Side-chain replacements in an antibody Fv modelled against Protein C10

The target was Protein C10 from Chironomini, or possibly one domain of it, and the binder was an antibody Fv with heavy (HC) and light (LC) chains.

Target sequence: MSHSINLETTRSILIDILKAITLPENSKRINDAKSASGKETIKFFQNVFPIVMEIQMQVVTKYGFAGREGLVLYEQLVREFENTDQEIARLREQIRQNYLPPMSSGSSPDILI

Starting design: VH: EVQLVESGGGLVQPGGSLRLSCAASGLTISNYRMRWVRQAPGKGLEWVSLISTSGSANYADSVKGRFIISRHNSKNILYLQMNSLRAEDTAVYFCARNMFFYGSDVWGQGTAVTVSA VL: DIQLTQSPSFLSASVGDRVTITCRASQGEHIYLAWYQQKPGRAPKLLIYAVVFLNSGVPSRFSGSGSGTVFTLTISSLQPEDFATYYCQQLSRRRDTFGQGTKLEIK

Modelled complex:
Amino acid sequence: MSHSINLETTRSILIDILKAITLPENSKRINDAKSASGKETIKFFQNVFPIVMEIQMQVVTKYGFAGREGLVLYEQLVREFENTDQEIARLREQIRQNYLPPMSSGSSPDILI
Amino acid sequence: EVQLVESGGGLVQPGGSLRLSCAASGLTISNYRMRWVRQAPGKGLEWVSLISTSGSANYADSVKGRFIISRHNSKNILYLQMNSLRAEDTAVYFCARNMFFYGSDVWGQGTAVTVSA
Amino acid sequence: DIQLTQSPSFLSASVGDRVTITCRASQGEHIYLAWYQQKPGRAPKLLIYAVVFLNSGVPSRFSGSGSGTVFTLTISSLQPEDFATYYCQQLSRRRDTFGQGTKLEIK
Repeated sequence: MSHSINLETTRSILIDILKAITLPENSKRINDAKSASGKETIKFFQNVFPIVMEIQMQVVTKYGFAGREGLVLYEQLVREFENTDQEIARLREQIRQNYLPPMSSGSSPDILI
Repeated sequence: EVQLVESGGGLVQPGGSLRLSCAASGLTISNYRMRWVRQAPGKGLEWVSLISTSGSANYADSVKGRFIISRHNSKNILYLQMNSLRAEDTAVYFCARNMFFYGSDVWGQGTAVTVSA
Repeated sequence: DIQLTQSPSFLSASVGDRVTITCRASQGEHIYLAWYQQKPGRAPKLLIYAVVFLNSGVPSRFSGSGSGTVFTLTISSLQPEDFATYYCQQLSRRRDTFGQGTKLEIK
């Protein structure tokens, strides 16, 4: 019913996501989609985000966060830890670096995933 | 089936107060960012307020200091306390769930507020 | 604060026409831009989320696109049920912004 996680579980989920994104099969899918997208932000939304979101959903489902609703709830909970724990913030940045386009300005918009 | 139902609208004099409710079924309000959006007669949609999963609130400048968004987690109800009401607050008020990447996917049908002498 | 300006404010078109509605953001990169359809006396209905993705149950004649600060909603072959007002929305953690709306009327 209630979906709550503690810091240790949050860290485990993030490590599992990073492992999943870097698996050879998934890494190839992501890299192929990035290549097809070039540097255009909208093409990244079309090509890369669905792959990464699918991978993240598969991981977080194992922790009780199913579907679109589960992924959104997970992100809200993780963001609370990200604000207060440097290791969580570092893991989140590492994960995002696998699929976000290079930053062309100083600050990026508020991105949920 | 996920549903939001607003209530508590009505006719009130300028300077008065009114509390709107948004009852949820099929979703737990405290798991999501929730919003109030209003629409004056013949006008467009205007964002009013939001409440985050942690309970932090944000307001449009036009209502800040007069409106208070809150929720009751065990009753699964979102509230909008409206104080110091003005004629320009006359609108249909909607509550909505925000799913960020997935947009505002669930809306109530709205409750009408009329502020008139 | 981000302002969203839609154009045109009013559009008259015939069944079968291709219609394009534009939403221009005053600044910034907006990957959480959504499009809504609203009929009189009803709540808004989500059509497009994250600039380009069709919400479940929305007909494939609707599509979204964007580049820079300019975003478009396209209806490839207008149907009678598409006559409504359309809104773009930018979602953020601290506030939302809506465009002023585009009313699509039958010619």

The site comprised a helical surface, including Phe45, Phe49, Arg68, Glu69, Val72 and Gln76, and the C-terminal tail around Asp110 and Leu112. Numbering is sequential along each chain, not by an antibody scheme; binder residues are marked HC or LC, and unmarked residues are the target's. All structures and binding effects were computed predictions, with no experimental measurement. Each mutant was built from and compared with the incumbent, the best design to that point.

1. LC Tyr49Leu, LC Phe53Tyr and LC Arg93Thr were combined. The original residues had, respectively, hydrogen-bonded to Arg68, rested against Gln46 and Pro50, and formed a salt bridge with Asp110 near Arg79. The bottom line was much poorer predicted binding. No reliable complex emerged. Losing polar links to Arg68 and Asp110 together may have been responsible, but the effects were not separable.

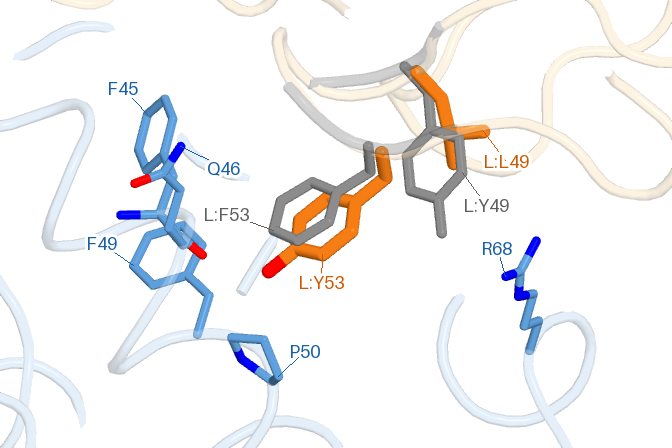
LC Phe53Tyr and LC Tyr49Leu overlaid on the starting pose near Phe45, Gln46, Pro50 and Arg68, with old side chains gray, new ones orange and target residues blue. These views use one predicted model apiece and draw its polar contacts as dashes; the text goes by what most predictions agree on, which may be fewer bonds.

2. LC Tyr49Glu alone replaced the framework tyrosine that hydrogen-bonded to Arg68. Modelled binding of the target deteriorated. The glutamate formed a salt bridge with Arg68, but the binder shifted and HC Tyr102 lost contact with Met53 and Arg68. Charge pairing apparently did not compensate for the tyrosine's shape and reach.

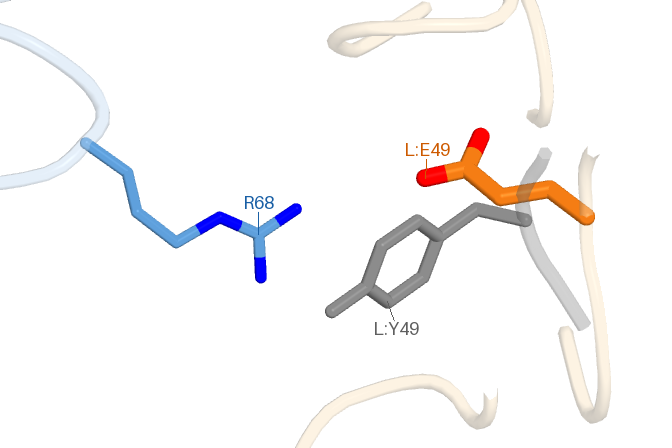
LC Tyr49Glu beside Arg68.

3. HC Tyr102Met exchanged a CDR-H3 ring that lay against Met53, Arg68 and Val72. The replacement greatly weakened predicted binding. The complex could not be modelled with confidence, suggesting that a flexible chain was a poor substitute for a flat, rigid ring here.

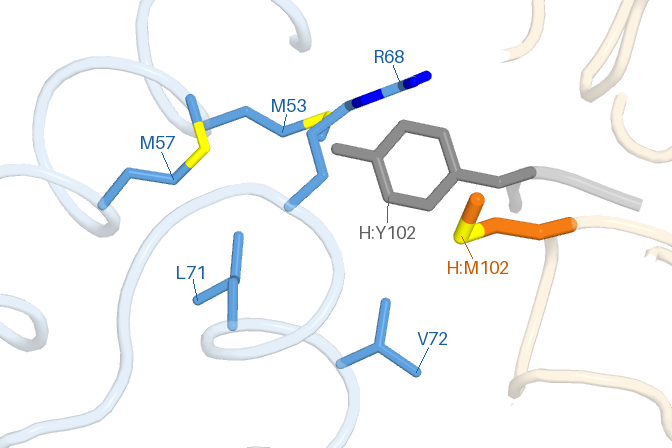
HC Tyr102Met among Met53, Met57, Arg68, Leu71 and Val72.

4. LC Glu29Ile, LC Val52Ile and LC Phe53Met altered a hydrogen-bond partner of Thr41, a neighbor of Gln46, and the ring on Gln46 and Pro50, respectively. The net result was far poorer computed binding. LC Ile29 made no lasting contact, LC Ile52 met Phe45 and Gln46, and LC Met53 met Phe49 and Pro50. The pose moved, separating HC Arg33 and HC Thr53 from Gln76. No single replacement could be blamed.

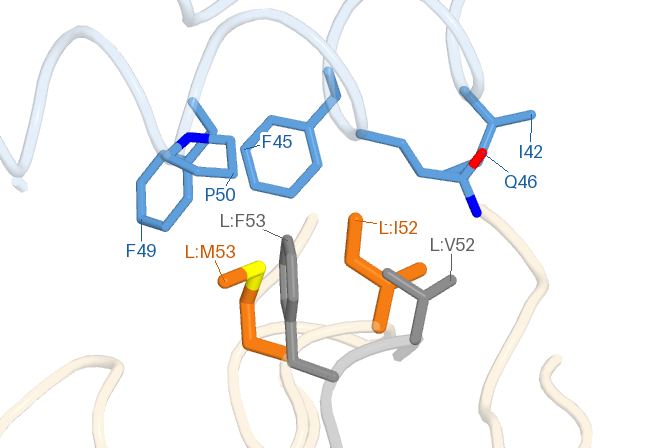
LC Phe53Met and LC Val52Ile near Ile42, Phe45, Gln46, Phe49 and Pro50.

5. LC Tyr49Arg placed a positive charge where tyrosine had hydrogen-bonded to Arg68. Predicted binding deteriorated sharply, and no dependable pose was found. Repulsion from Arg68 was plausible, although the earlier glutamate result suggested that losing the tyrosine was itself costly.

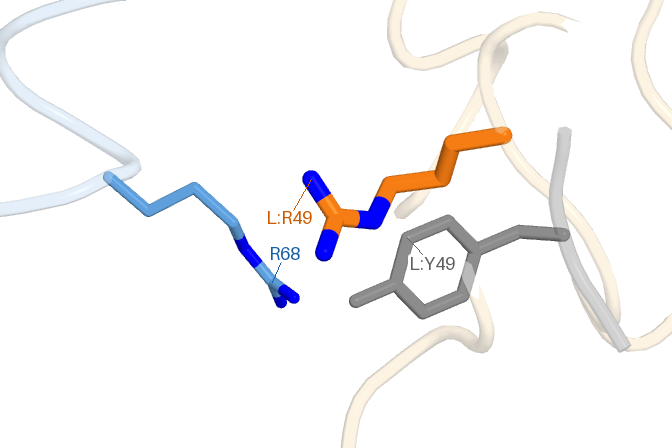
LC Tyr49Arg beside Arg68.

6. HC Tyr32Phe, HC Thr53Pro and LC Glu29Ile changed residues that had contacted Glu69, Gln76 and Thr41, respectively. Together they improved predicted binding, and this mutant became the incumbent. HC Phe32 kept Glu69 and added Val72, HC Pro53 stayed on Gln76, and LC Ile29 had no persistent partner. In a shifted pose, LC His30 reached Met103 and LC Val52 reached Ile42. Added nonpolar contact may have helped, though the credit could not be divided.

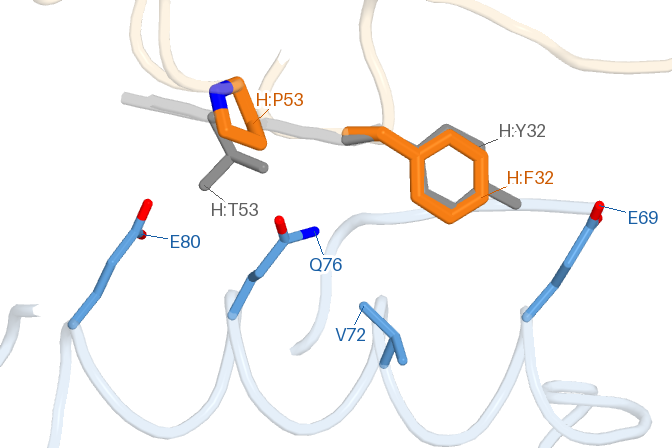
HC Tyr32Phe and HC Thr53Pro near Glu69, Val72, Gln76 and Glu80.

7. HC Tyr102Phe, LC Tyr32Asn and LC Phe53Met were tested together. The old rings had covered Arg68 and Val72, Ile111 and Leu112, and Phe45, Gln46, Phe49 and Pro50, respectively. On balance, computed binding was essentially unaffected, and the incumbent stood. HC Phe102 added Met53 and Leu71, and LC Asn32 hydrogen-bonded to the Asp110 backbone, while LC Met53 kept only Phe49 and Pro50. Gains and losses may have cancelled.

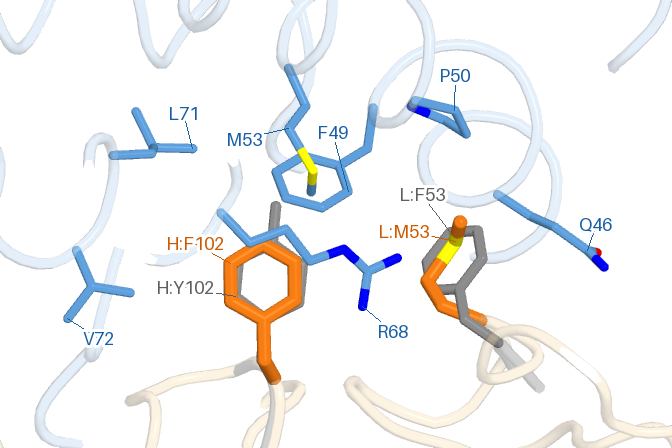
HC Tyr102Phe and LC Phe53Met near Phe49, Pro50, Met53, Arg68, Leu71 and Val72.

8. LC Tyr32Asn was next made alone, removing the ring that lay against Ile111 and Leu112. Modelled binding of the target improved, giving a new incumbent. The asparagine retained Leu112, while LC Arg93 gained contact with Asp110 and LC Val52 with Phe45. A smaller polar side chain probably let the tail settle more comfortably against the binder.

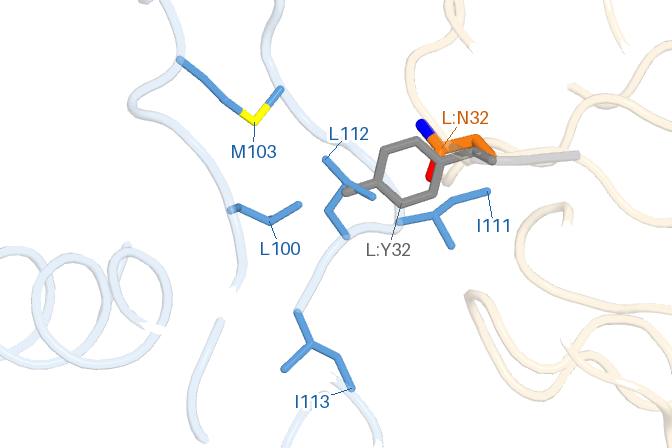
LC Tyr32Asn near Leu100, Met103, Ile111, Leu112 and Ile113.

9. HC Phe100Val, LC Asn55Gln and LC Ser92Lys replaced a ring against Glu75, Gln76 and Arg79, a marginal neighbor of Arg68, and a contact with Asp110, respectively. The set had little effect on predicted binding and was not kept. HC Val100 met Val72 and Gln76, LC Gln55 found no stable partner, and LC Lys92 only grazed Asp110. New contacts, including HC Phe101 with Glu75, may have offset the losses.

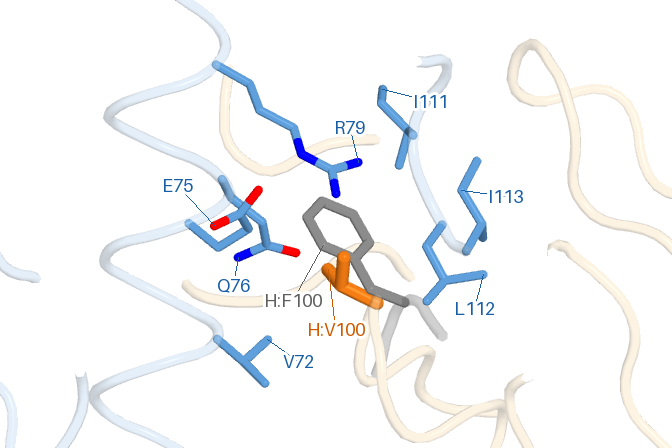
HC Phe100Val near Val72, Glu75, Gln76, Arg79 and Leu112.

10. HC Asn31Asp was paired with HC Tyr102Phe. The asparagine had touched Leu73 and hydrogen-bonded to the Met1 backbone and, through its own backbone, to Gln76; the tyrosine had covered Arg68 and Val72. The overall result was better predicted binding, and both replacements entered the incumbent. HC Asp31 hydrogen-bonded to the side chain and backbone of Ser2, and HC Phe102 added Leu71. A carboxylate plausibly suited the N-terminal hydrogen-bond donors, and a ring without its hydroxyl the nonpolar patch, but neither was tested alone.

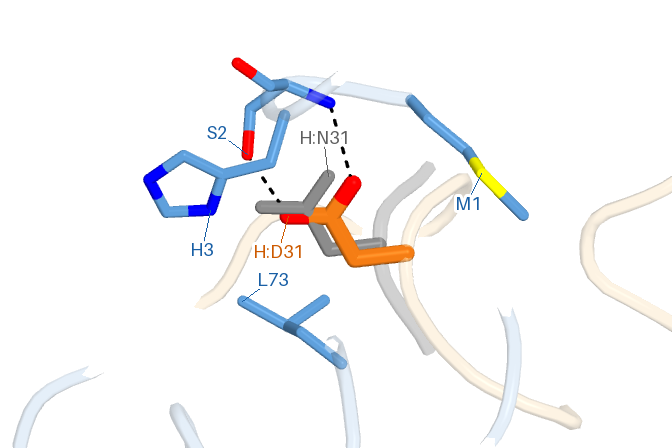
HC Asn31Asp near Met1, Ser2, His3 and Leu73.

11. LC Val52Phe enlarged a side chain seated against Ile42, Phe45 and Gln46. Computed binding deteriorated. The ring reached only the same partners, while HC Asp31 lost its bond to the Ser2 backbone and HC Arg33 left Leu112. The extra bulk may have displaced the binder without adding local contact.

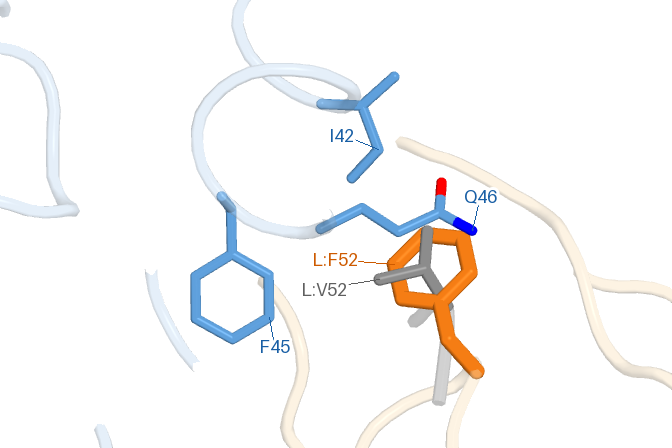
LC Val52Phe against Ile42, Phe45 and Gln46.

12. LC Asn32Gln and LC Ser92Asp changed residues that, in the incumbent, hydrogen-bonded to the Ile113 backbone and to Asp110, respectively. The pair weakened predicted binding. LC Gln32 bonded instead to the backbone of Asp110 and Ile111, and LC Asp92 held no regular contact. Repulsion from Asp110 or a repositioned tail could each have contributed.

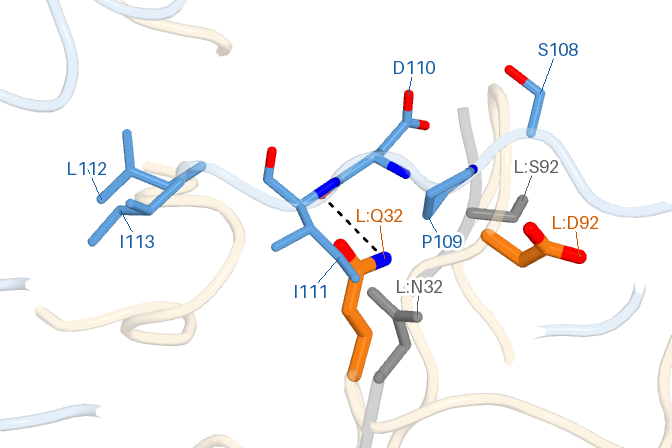
LC Asn32Gln and LC Ser92Asp along the tail from Ser108 to Ile113.

13. HC Ser30Gly and LC Ser92Trp replaced one serine that brushed Met1 and another that hydrogen-bonded to Asp110. The outcome was poorer modelled binding. The glycine remained peripheral, and the tryptophan only skimmed Ser107 and Ile111, while HC Arg33 and HC Phe100 both lost Leu112. The bulky ring may have disturbed the tail, although an effect of glycine was not excluded.

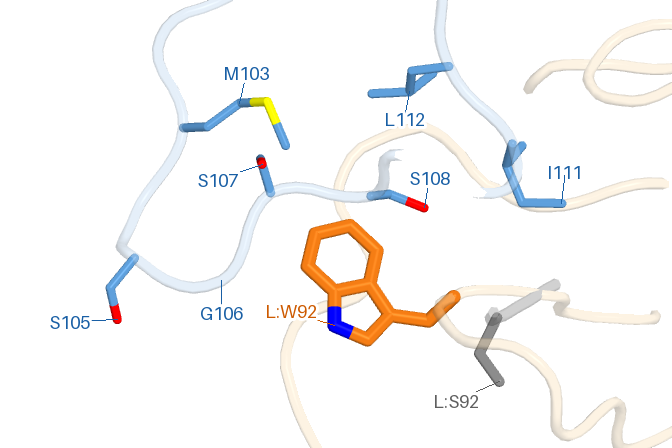
LC Ser92Trp near Met103, Ser107, Ser108, Ile111 and Leu112.

14. HC Asn98Pro altered a CDR-H3 residue in only slight contact with Leu112. Predicted binding of the target declined. The proline lay loosely by Val72 and Gln76. HC Arg33 gained a salt bridge with Glu80, but HC Asp31 lost its hydrogen bonds to Ser2 and Gln76. Proline's constrained backbone may have reshaped the loop and unsettled neighboring CDR-H1.

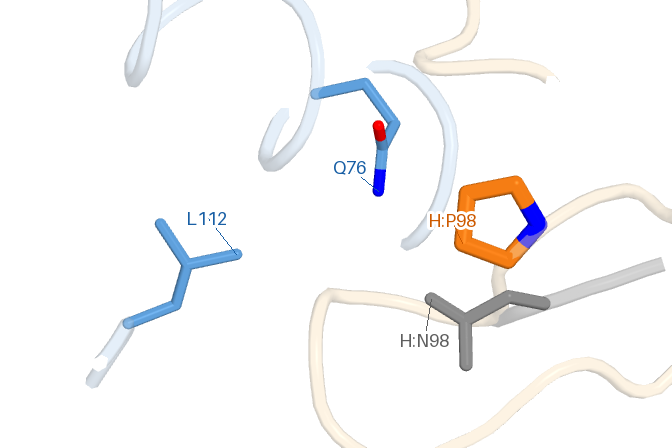
HC Asn98Pro near Gln76 and Leu112.

15. HC Met99Lys, HC Phe100Tyr and LC Val52Tyr were combined. The methionine had contacted Arg68, Glu69 and Val72; the phenylalanine had spanned Val72, Glu75, Gln76, Arg79, Leu112 and Ile113; and the valine had met Ile42, Phe45 and Gln46. The set severely weakened computed binding, leaving no credible pose. Added charge near Arg68, a hydroxyl among nonpolar residues and excess bulk at LC 52 were all possible causes.

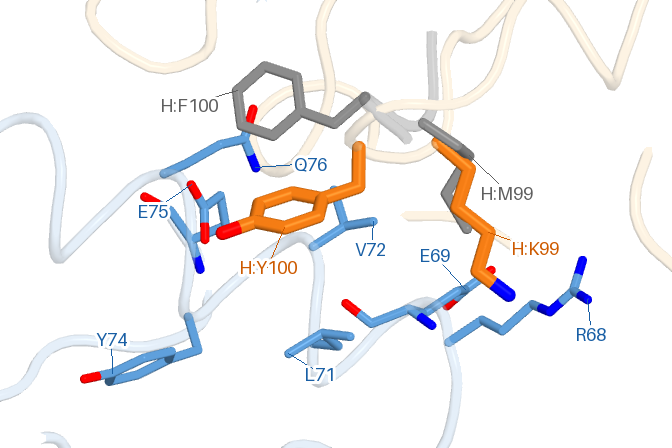
HC Phe100Tyr and HC Met99Lys overlaid on the incumbent's pose near Arg68, Glu69, Val72, Glu75 and Gln76.

16. LC Ser92Ala removed only the hydroxyl of the serine that hydrogen-bonded to Asp110. The bottom line was poorer predicted binding. The alanine scarcely reached Asp110, and contacts with Ser2 and Leu112 were lost elsewhere. The hydroxyl probably helped position the tail, although the comparable result in mutant 9 suggested that its loss could be offset.

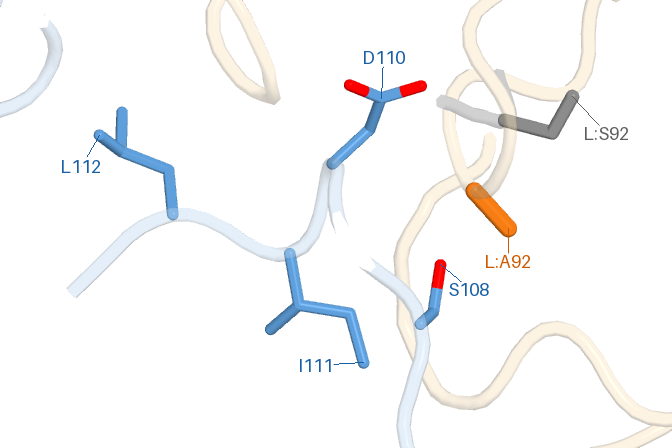
LC Ser92Ala near Ser108, Asp110, Ile111 and Leu112.

The best design was mutant 10, carrying HC Asn31Asp, HC Tyr32Phe, HC Thr53Pro, HC Tyr102Phe, LC Glu29Ile and LC Tyr32Asn. It was predicted to bind far better than the starting design, with a confidently modelled interface.

Final design: VH: EVQLVESGGGLVQPGGSLRLSCAASGLTISDFRMRWVRQAPGKGLEWVSLISPSGSANYADSVKGRFIISRHNSKNILYLQMNSLRAEDTAVYFCARNMFFFGSDVWGQGTAVTVSA VL: DIQLTQSPSFLSASVGDRVTITCRASQGIHINLAWYQQKPGRAPKLLIYAVVFLNSGVPSRFSGSGSGTVFTLTISSLQPEDFATYYCQQLSRRRDTFGQGTKLEIK

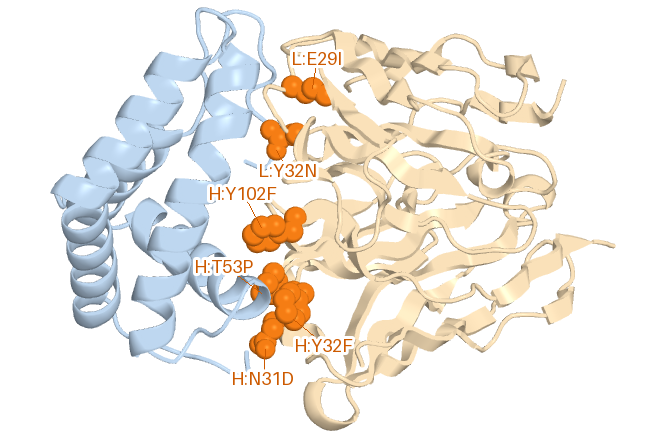
The final complex, with the target pale blue, the binder pale orange and side chains that differ from the start as orange spheres.

Overall, the predictions favored nonpolar side chains on the target's helices and short polar ones at its termini. HC Met99, HC Phe100, HC Phe101 and HC Phe102 formed the core around Phe49, Met53, Leu71 and Val72, flanked by HC Phe32 and HC Pro53. HC 102 appeared to need a ring, whereas valine at HC 100 was tolerated in combination. Compact LC Val52 and aromatic LC Phe53 covered the Ile42 to Pro50 surface. The preferred polar partners were LC Tyr49 for Arg68, HC Asp31 for Ser2, LC Asn32 for the Ile113 backbone and LC Ser92 for Asp110, supported by salt bridges from HC Arg97 to Glu69 and LC Arg94 to Asp110.

The predictions argued against either charge at LC 49, methionine at HC 102, a large ring at LC 52, proline at HC 98 and alanine at LC 92. Aspartate or tryptophan at LC 92 and lysine at HC 99 were also suspect, though seen only in combinations. A new salt bridge was not expected to help when it came at the expense of established contacts elsewhere.